# Substitutions in a minibinder against a C-methyltransferase domain-containing protein

The target is a C-methyltransferase domain-containing protein from the Terrabacteria group.

Target sequence: MDKKTLRDNEDFINYLERINFQKHLNKLAKKLKDKTIIIYGAGAFFNALNEKYDLSVLNIIAIADRKFINHEQGLEFAGYKACAPDEITSLKPDYVLVSMLYFVSVIEDLEETCLRSSKIKIKPLINKPFVEVWKEIWS

Starting binder: MVSLEEVREEIRSAYRLLMEFVEENGGRGVSEVLAEFMKVIGEFADFLNVYEAYELASPEEREELRREVEKRAKRFRERLEEYKRFVKEELGQ

Predicted starting complex, target first:
């Protein structure tokens, strides 16, 4: 019997709690004060994260995702301006924060494609603390 | 597909090699070897990121994420071999 995918809001929220995302979000809010941010990733992980946590502490000017390619002008997502990946540079954000669980591969792709040679800083929105990485080695 | 436990054993072995180096060299060259070990930790963290995403993957995403796990495991092992070579050279002088 094939079980349905376990990829739902509860799994994502449990993951975010395990990595103590609230503490990381507090740090980001302080470090990125007065910086403009585009969130890259408008999928289920972002939706779960946005539902559980207050992202208004960040100066988010748009949400980017490949699904917004050829979007209607003025499209919004989750109350933010929606944009396609190739529109990011024209919006001139200070940072792009990747809101995807597999952010390592996504960051590499952005650096090789639409953000190649840009001065925009690309960072993951989530961060697994070194202590948690170390614990995983010895599990 | 590579298992998380296989990769764990590989990085545990890399840590044991670091500790052997420290014991044998009385602190000389440790900062350089530690820096190389920290690069291996970085590759493990990148592998772990993709591996955890694979575990949570939907059926539609599972095959693509499996390929990403294998890609990261390969990069981890390449970095690991560079590290082992670096340590061997520091010991064998």

All structures and outcomes here are computed predictions, not measurements.

1. What p.Ile41Ala does to predicted binding is weaken it. Ile41, on binder helix 2, lies against target Phe130 and Trp134, whereas alanine holds neither, and binder Phe37 also loses Trp134. This aromatic patch probably needs more than a methyl group to cover it.

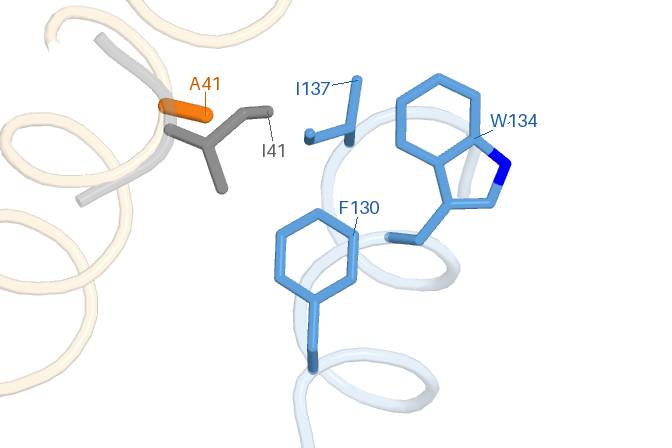
The p.Ile41Ala site, with the old side chain gray, the new one orange, and target Phe130, Trp134 and Ile137 blue. Throughout, dashed lines are the polar contacts of just the one model drawn; the discussion ignores those that don't recur across predictions.

2. Given p.Tyr15Phe, the variant is expected to bind about as well as the starting design, which stays. Either ring on binder helix 1 rests against target Trp134 and Trp138, so the hydroxyl seems to add little.

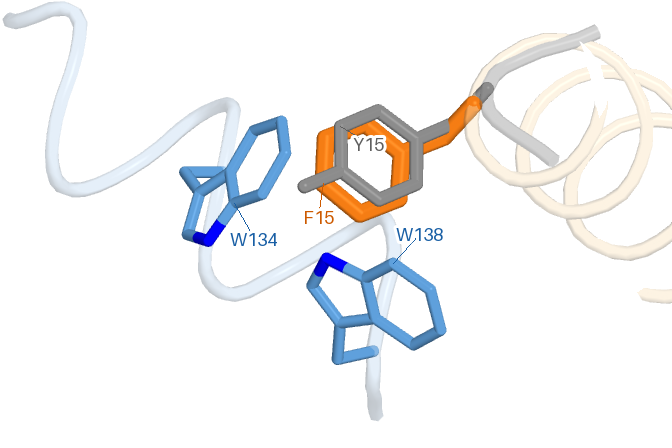
Binder p.Tyr15Phe with target Trp134 and Trp138.

3. For p.Val50Ile, the direction of predicted binding is upward. Valine on helix 2 only grazes target Ser105, while isoleucine reaches target Tyr102, plausibly burying more nonpolar surface with its extra carbon. This becomes the best design so far.

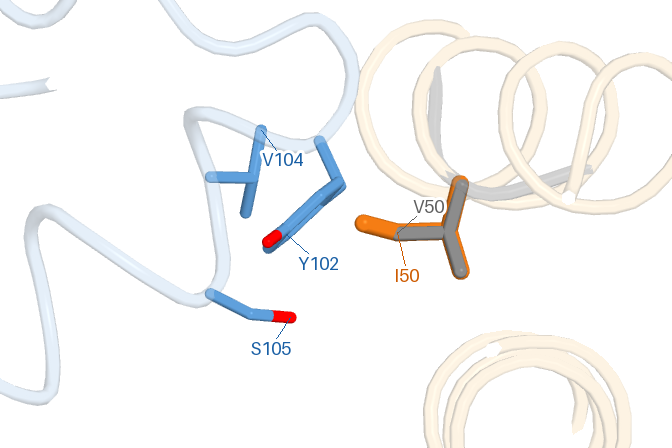
Binder p.Val50Ile with target Tyr102, Val104 and Ser105.

4. The p.Asp46Val + p.Leu56Tyr variant is predicted to bind far less tightly than the best design so far. On helix 2, Val46 still meets target Val104, and Tyr56 keeps target Asp11, Phe12 and Leu101 but loses target Tyr15. Between them, binder Asn49 gives up its hydrogen bonds to the target backbone at Leu101 and Val104. That may be the real cost, though I cannot assign it to either substitution.

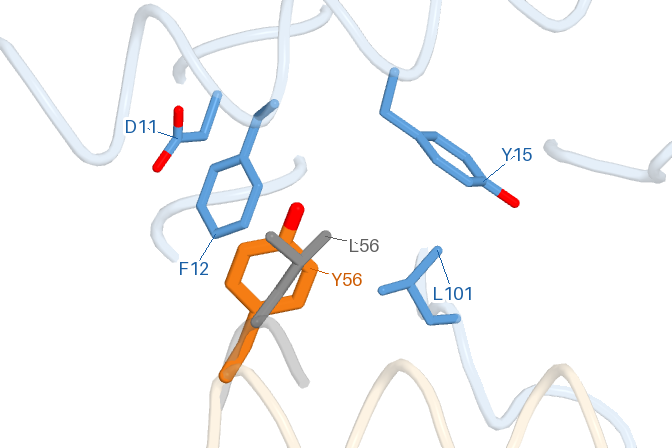
Binder p.Leu56Tyr with target Asp11, Phe12, Tyr15 and Leu101.

5. After p.Phe44Val + p.Asp46Ile, modelled binding deteriorates sharply. Phe44 on helix 2 spans target Val133, Glu136 and Ile137, while valine reaches only Ile137. Binder Ile46 keeps target Val104, but binder Arg8 loses its salt bridge to target Glu136. I suspect the missing ring, although the substitutions are not separated.

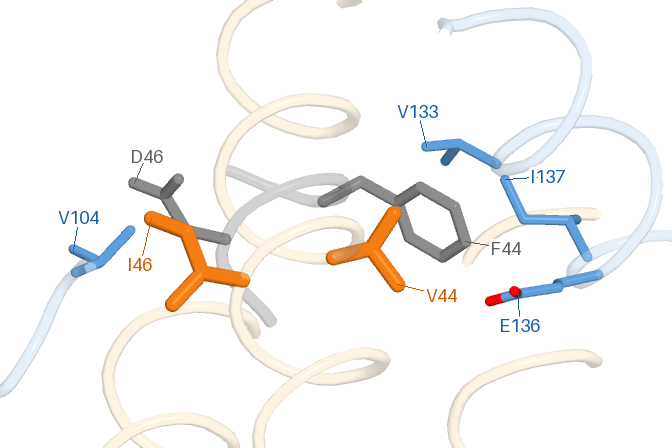
Binder p.Phe44Val + p.Asp46Ile with target Val104, Val133, Glu136 and Ile137.

6. The predicted effect of p.Ile41Leu + p.Arg75Lys is to weaken binding. Leucine, branched differently, keeps target Phe130 but loses Trp134. On helix 3, the shorter lysine fails to keep arginine's salt bridge to target Glu108. Either loss could account for the result.

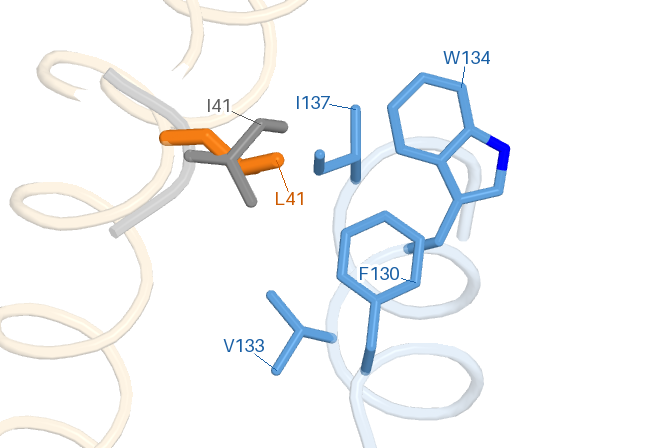
Binder p.Ile41Leu with target Phe130, Val133, Trp134 and Ile137.

7. With p.Leu65Met, binding is expected to fall short of the best design so far. Leu65 on helix 3 sits against target Tyr102, while methionine finds no stable contact, perhaps because its unbranched chain is more mobile.

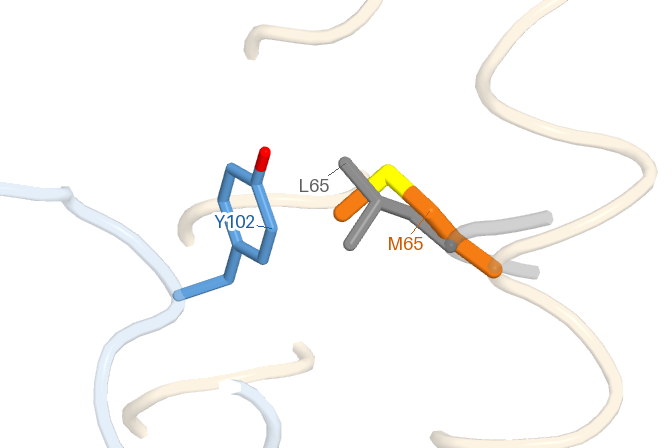
Binder p.Leu65Met with target Tyr102.

8. For p.Asp46Leu + p.Lys71Glu, computed binding moves downward. Leucine still touches target Val104, but binder Asn49 loses its packing and backbone hydrogen bond there. Lys71 on helix 3 only brushes target Glu108, and glutamate makes no lasting contact. The disturbed loop contact or the added negative charge could be responsible.

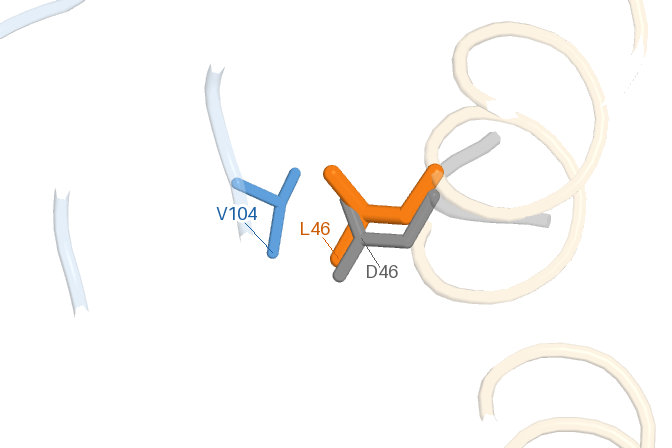
Binder p.Asp46Leu with target Val104.

9. The p.Glu5Asp + p.Glu52Arg variant is expected to bind far more weakly. Glu5 on helix 1 only skims target Ser139, whereas Glu52 on helix 2 hydrogen-bonds to target Tyr15 and forms salt bridges with target Arg18 and Lys128. Arginine might repel those basic partners, but the variant cannot be placed reliably, so its contacts are unknown.

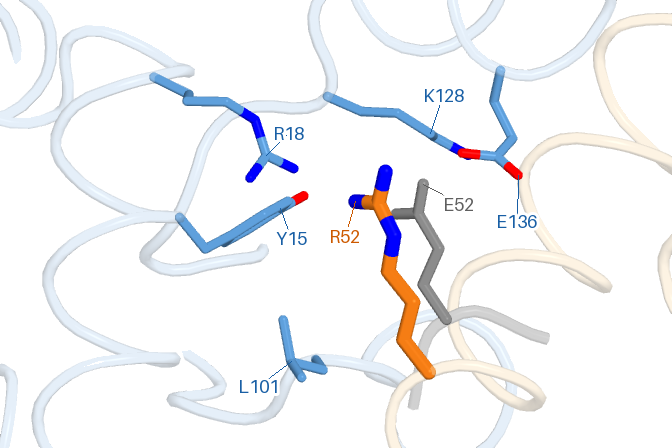
Binder p.Glu52Arg with target Tyr15, Arg18, Lys128 and Glu136.

10. After p.Ala45Phe + p.Asp46Leu, predicted binding falls steeply. The original helix 2 residues lie against target Val133 and Val104, respectively. A phenyl ring may not fit where alanine does, but with no dependable bound structure and a second substitution present, that is conjecture.

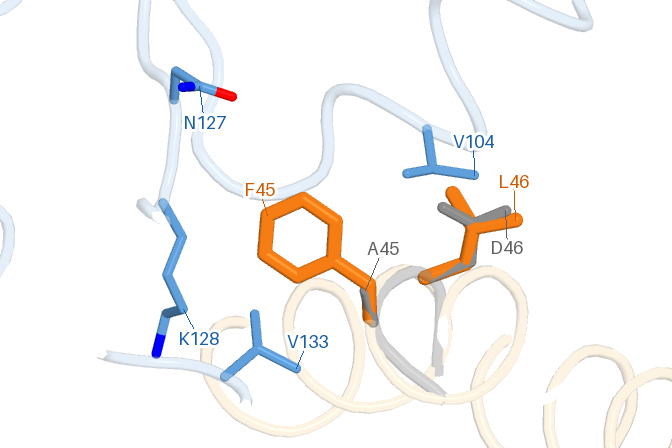
The p.Ala45Phe + p.Asp46Leu variant laid onto the earlier design's pose, with target Val104, Asn127, Lys128 and Val133.

11. What p.Asn49Asp does to modelled binding is weaken it greatly. The asparagine on helix 2 hydrogen-bonds to the backbone of target Leu101 and Val104, while the variant has no well-defined binding mode. Aspartate lacks the amide's donor and adds a charge one turn from binder Glu52, which may be poorly tolerated in this setting.

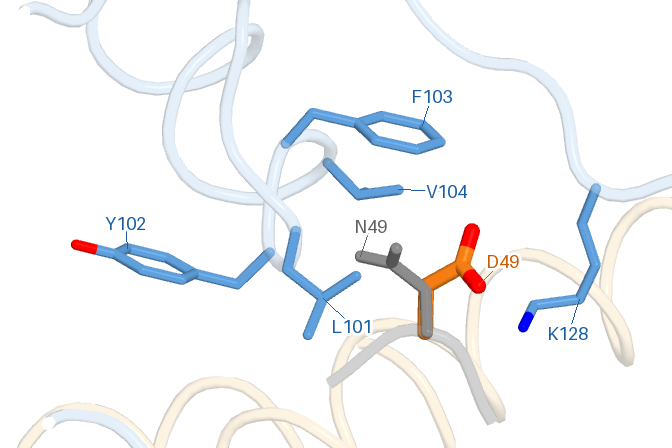
Binder p.Asn49Asp with target Leu101, Tyr102, Phe103 and Val104.

12. Given p.Glu68Arg, binding is expected to surpass that of the best design so far. Glu68 on helix 3 hydrogen-bonds to target Ser105. Arginine lies against that serine and forms salt bridges with target Glu108, Asp109 and Glu112, probably turning repulsion into attraction. Although binder Ile50 loses target Tyr102, binder Asn49 picks it up. Arg68 is carried forward with Ile50.

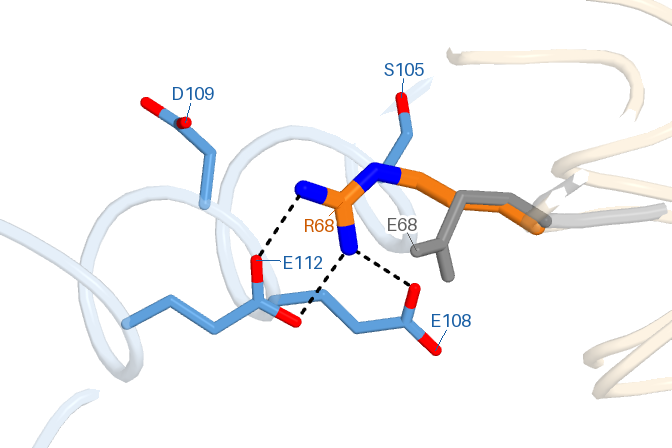
Binder p.Glu68Arg with target Ser105, Glu108, Asp109 and Glu112, the old binder laid onto the new pose.

13. For p.Leu48Lys, the direction of predicted binding is downward. Leucine on helix 2 rests against target Glu136, and lysine adds a salt bridge to it, but binder Ala45 loses target Val133. The ion pair may not repay the lost packing and the cost of desolvating a charge.

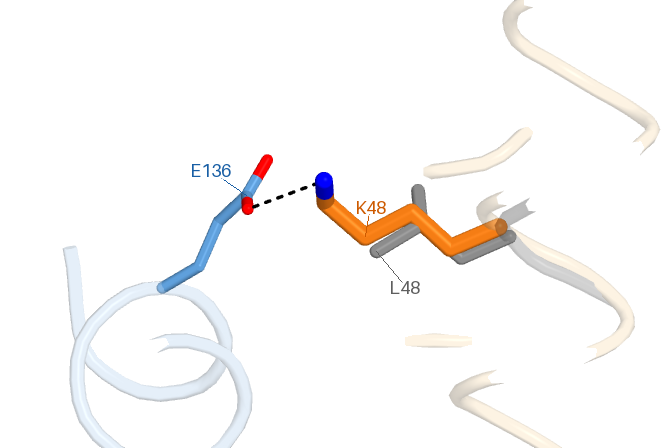
Binder p.Leu48Lys with target Glu136.

14. The p.Arg68His variant is predicted to bind much as the best design so far does. Histidine trades arginine's salt bridges for hydrogen bonds to target Glu108 and Asp109, while binder Arg67 pairs with Asp109. The acidic patch apparently accepts either arrangement, and Arg68 stays.

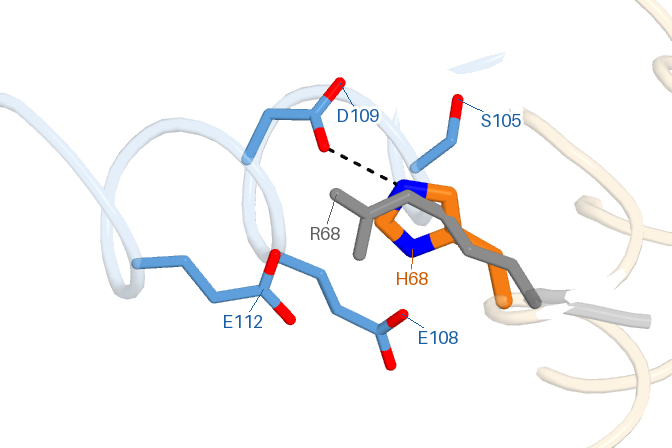
Binder p.Arg68His with target Ser105, Glu108, Asp109 and Glu112.

15. After p.Asn49Phe, computed binding deteriorates severely. Asparagine here hydrogen-bonds to the backbone of target Leu101, Phe103 and Val104, which a phenyl ring cannot do. The binder shifts, and the ring settles against target Phe103, Ile126, Asn127 and Lys128, apparently a poor exchange for the polar anchor.

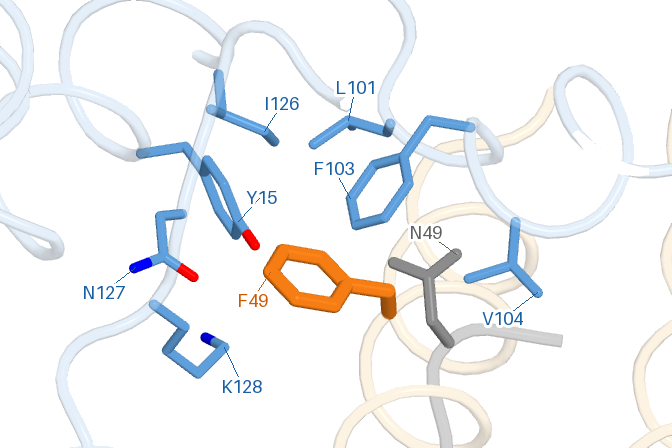
Binder p.Asn49Phe with target Leu101, Phe103, Val104, Ile126, Asn127 and Lys128.

16. The predicted effect of p.Asn49Asp + p.Glu52Ser is to strengthen binding. Aspartate keeps the backbone hydrogen bonds to target Phe103 and Val104, though not Leu101. Binder Glu52 by now has no salt bridges and lies near target Glu136, and serine removes that like-charge pairing while still touching target Tyr102. Less negative charge nearby may explain why aspartate fares differently than in variant 11, but binder Arg68 has also arrived since then. Both substitutions are carried forward.

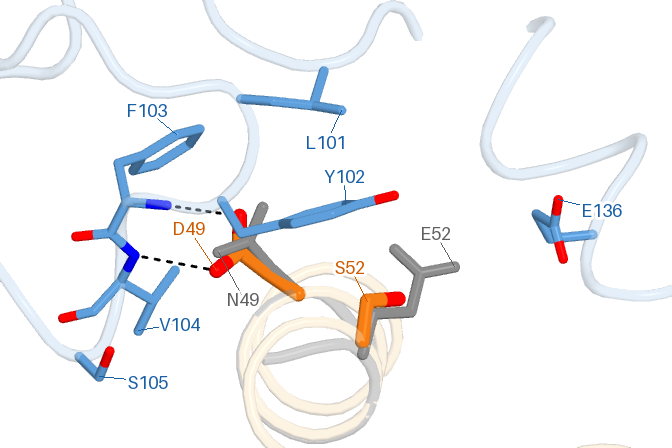
Binder p.Asn49Asp + p.Glu52Ser with target Leu101, Tyr102, Phe103, Val104 and Glu136.

17. With p.Lys74Arg, binding is expected to roughly equal that of the best design so far. Neither side chain at this helix 3 position engages the target steadily, and the charge is unchanged. Lysine stays.

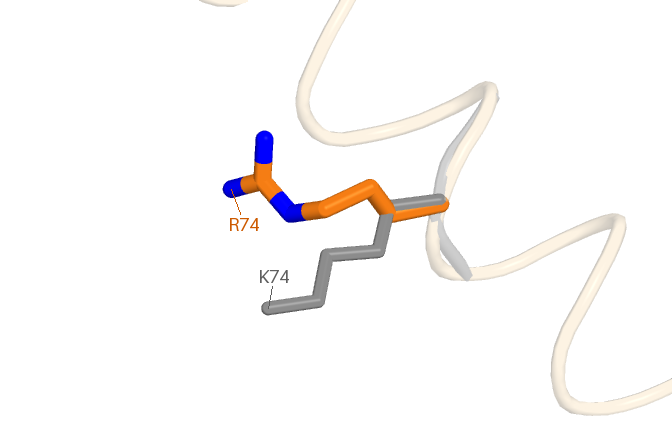
Binder p.Lys74Arg, with no target residue near enough to draw.

The best design overall is variant 16, which carries p.Asn49Asp + p.Val50Ile + p.Glu52Ser + p.Glu68Arg. It is predicted to bind far better than the start, with a confidently modelled interface.

Final binder: MVSLEEVREEIRSAYRLLMEFVEENGGRGVSEVLAEFMKVIGEFADFLDIYSAYELASPEEREELRRRVEKRAKRFRERLEEYKRFVKEELGQ

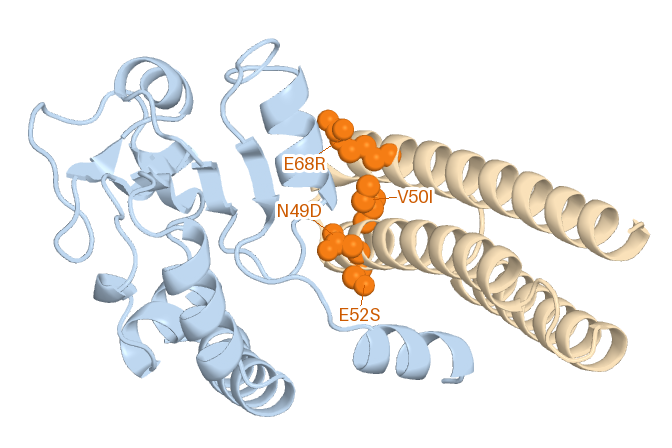
The final complex, with the target pale blue, the binder pale orange and the side chains that differ from the start as orange spheres.

The predictions favor a well-fitted nonpolar surface against target Phe130, Val133, Trp134, Ile137 and Trp138. On the binder, that means an aromatic ring at 15, isoleucine at 41, leucine rather than lysine at 48 and, judging from paired substitutions only, phenylalanine at 44 and alanine at 45. Binder Arg8 and Arg12, never varied, hydrogen-bond to the target's C-terminal end.

Along target Leu101 to Ser105, they favor a small side chain at binder position 49 that hydrogen-bonds to the backbone, supported by isoleucine at 50 and leucine at 65. Aspartate at 49 is favored only in the company of Ser52 and Arg68. Opposite target Glu108, Asp109 and Glu112, they favor arginine or histidine over glutamate at binder position 68.

They argue against shrinking the binder's hydrophobic contacts and against a bulky ring at 49. More tentatively, since these appear only in paired substitutions, they also disfavor arginine at 52 and hydrophobic replacements for Asp46.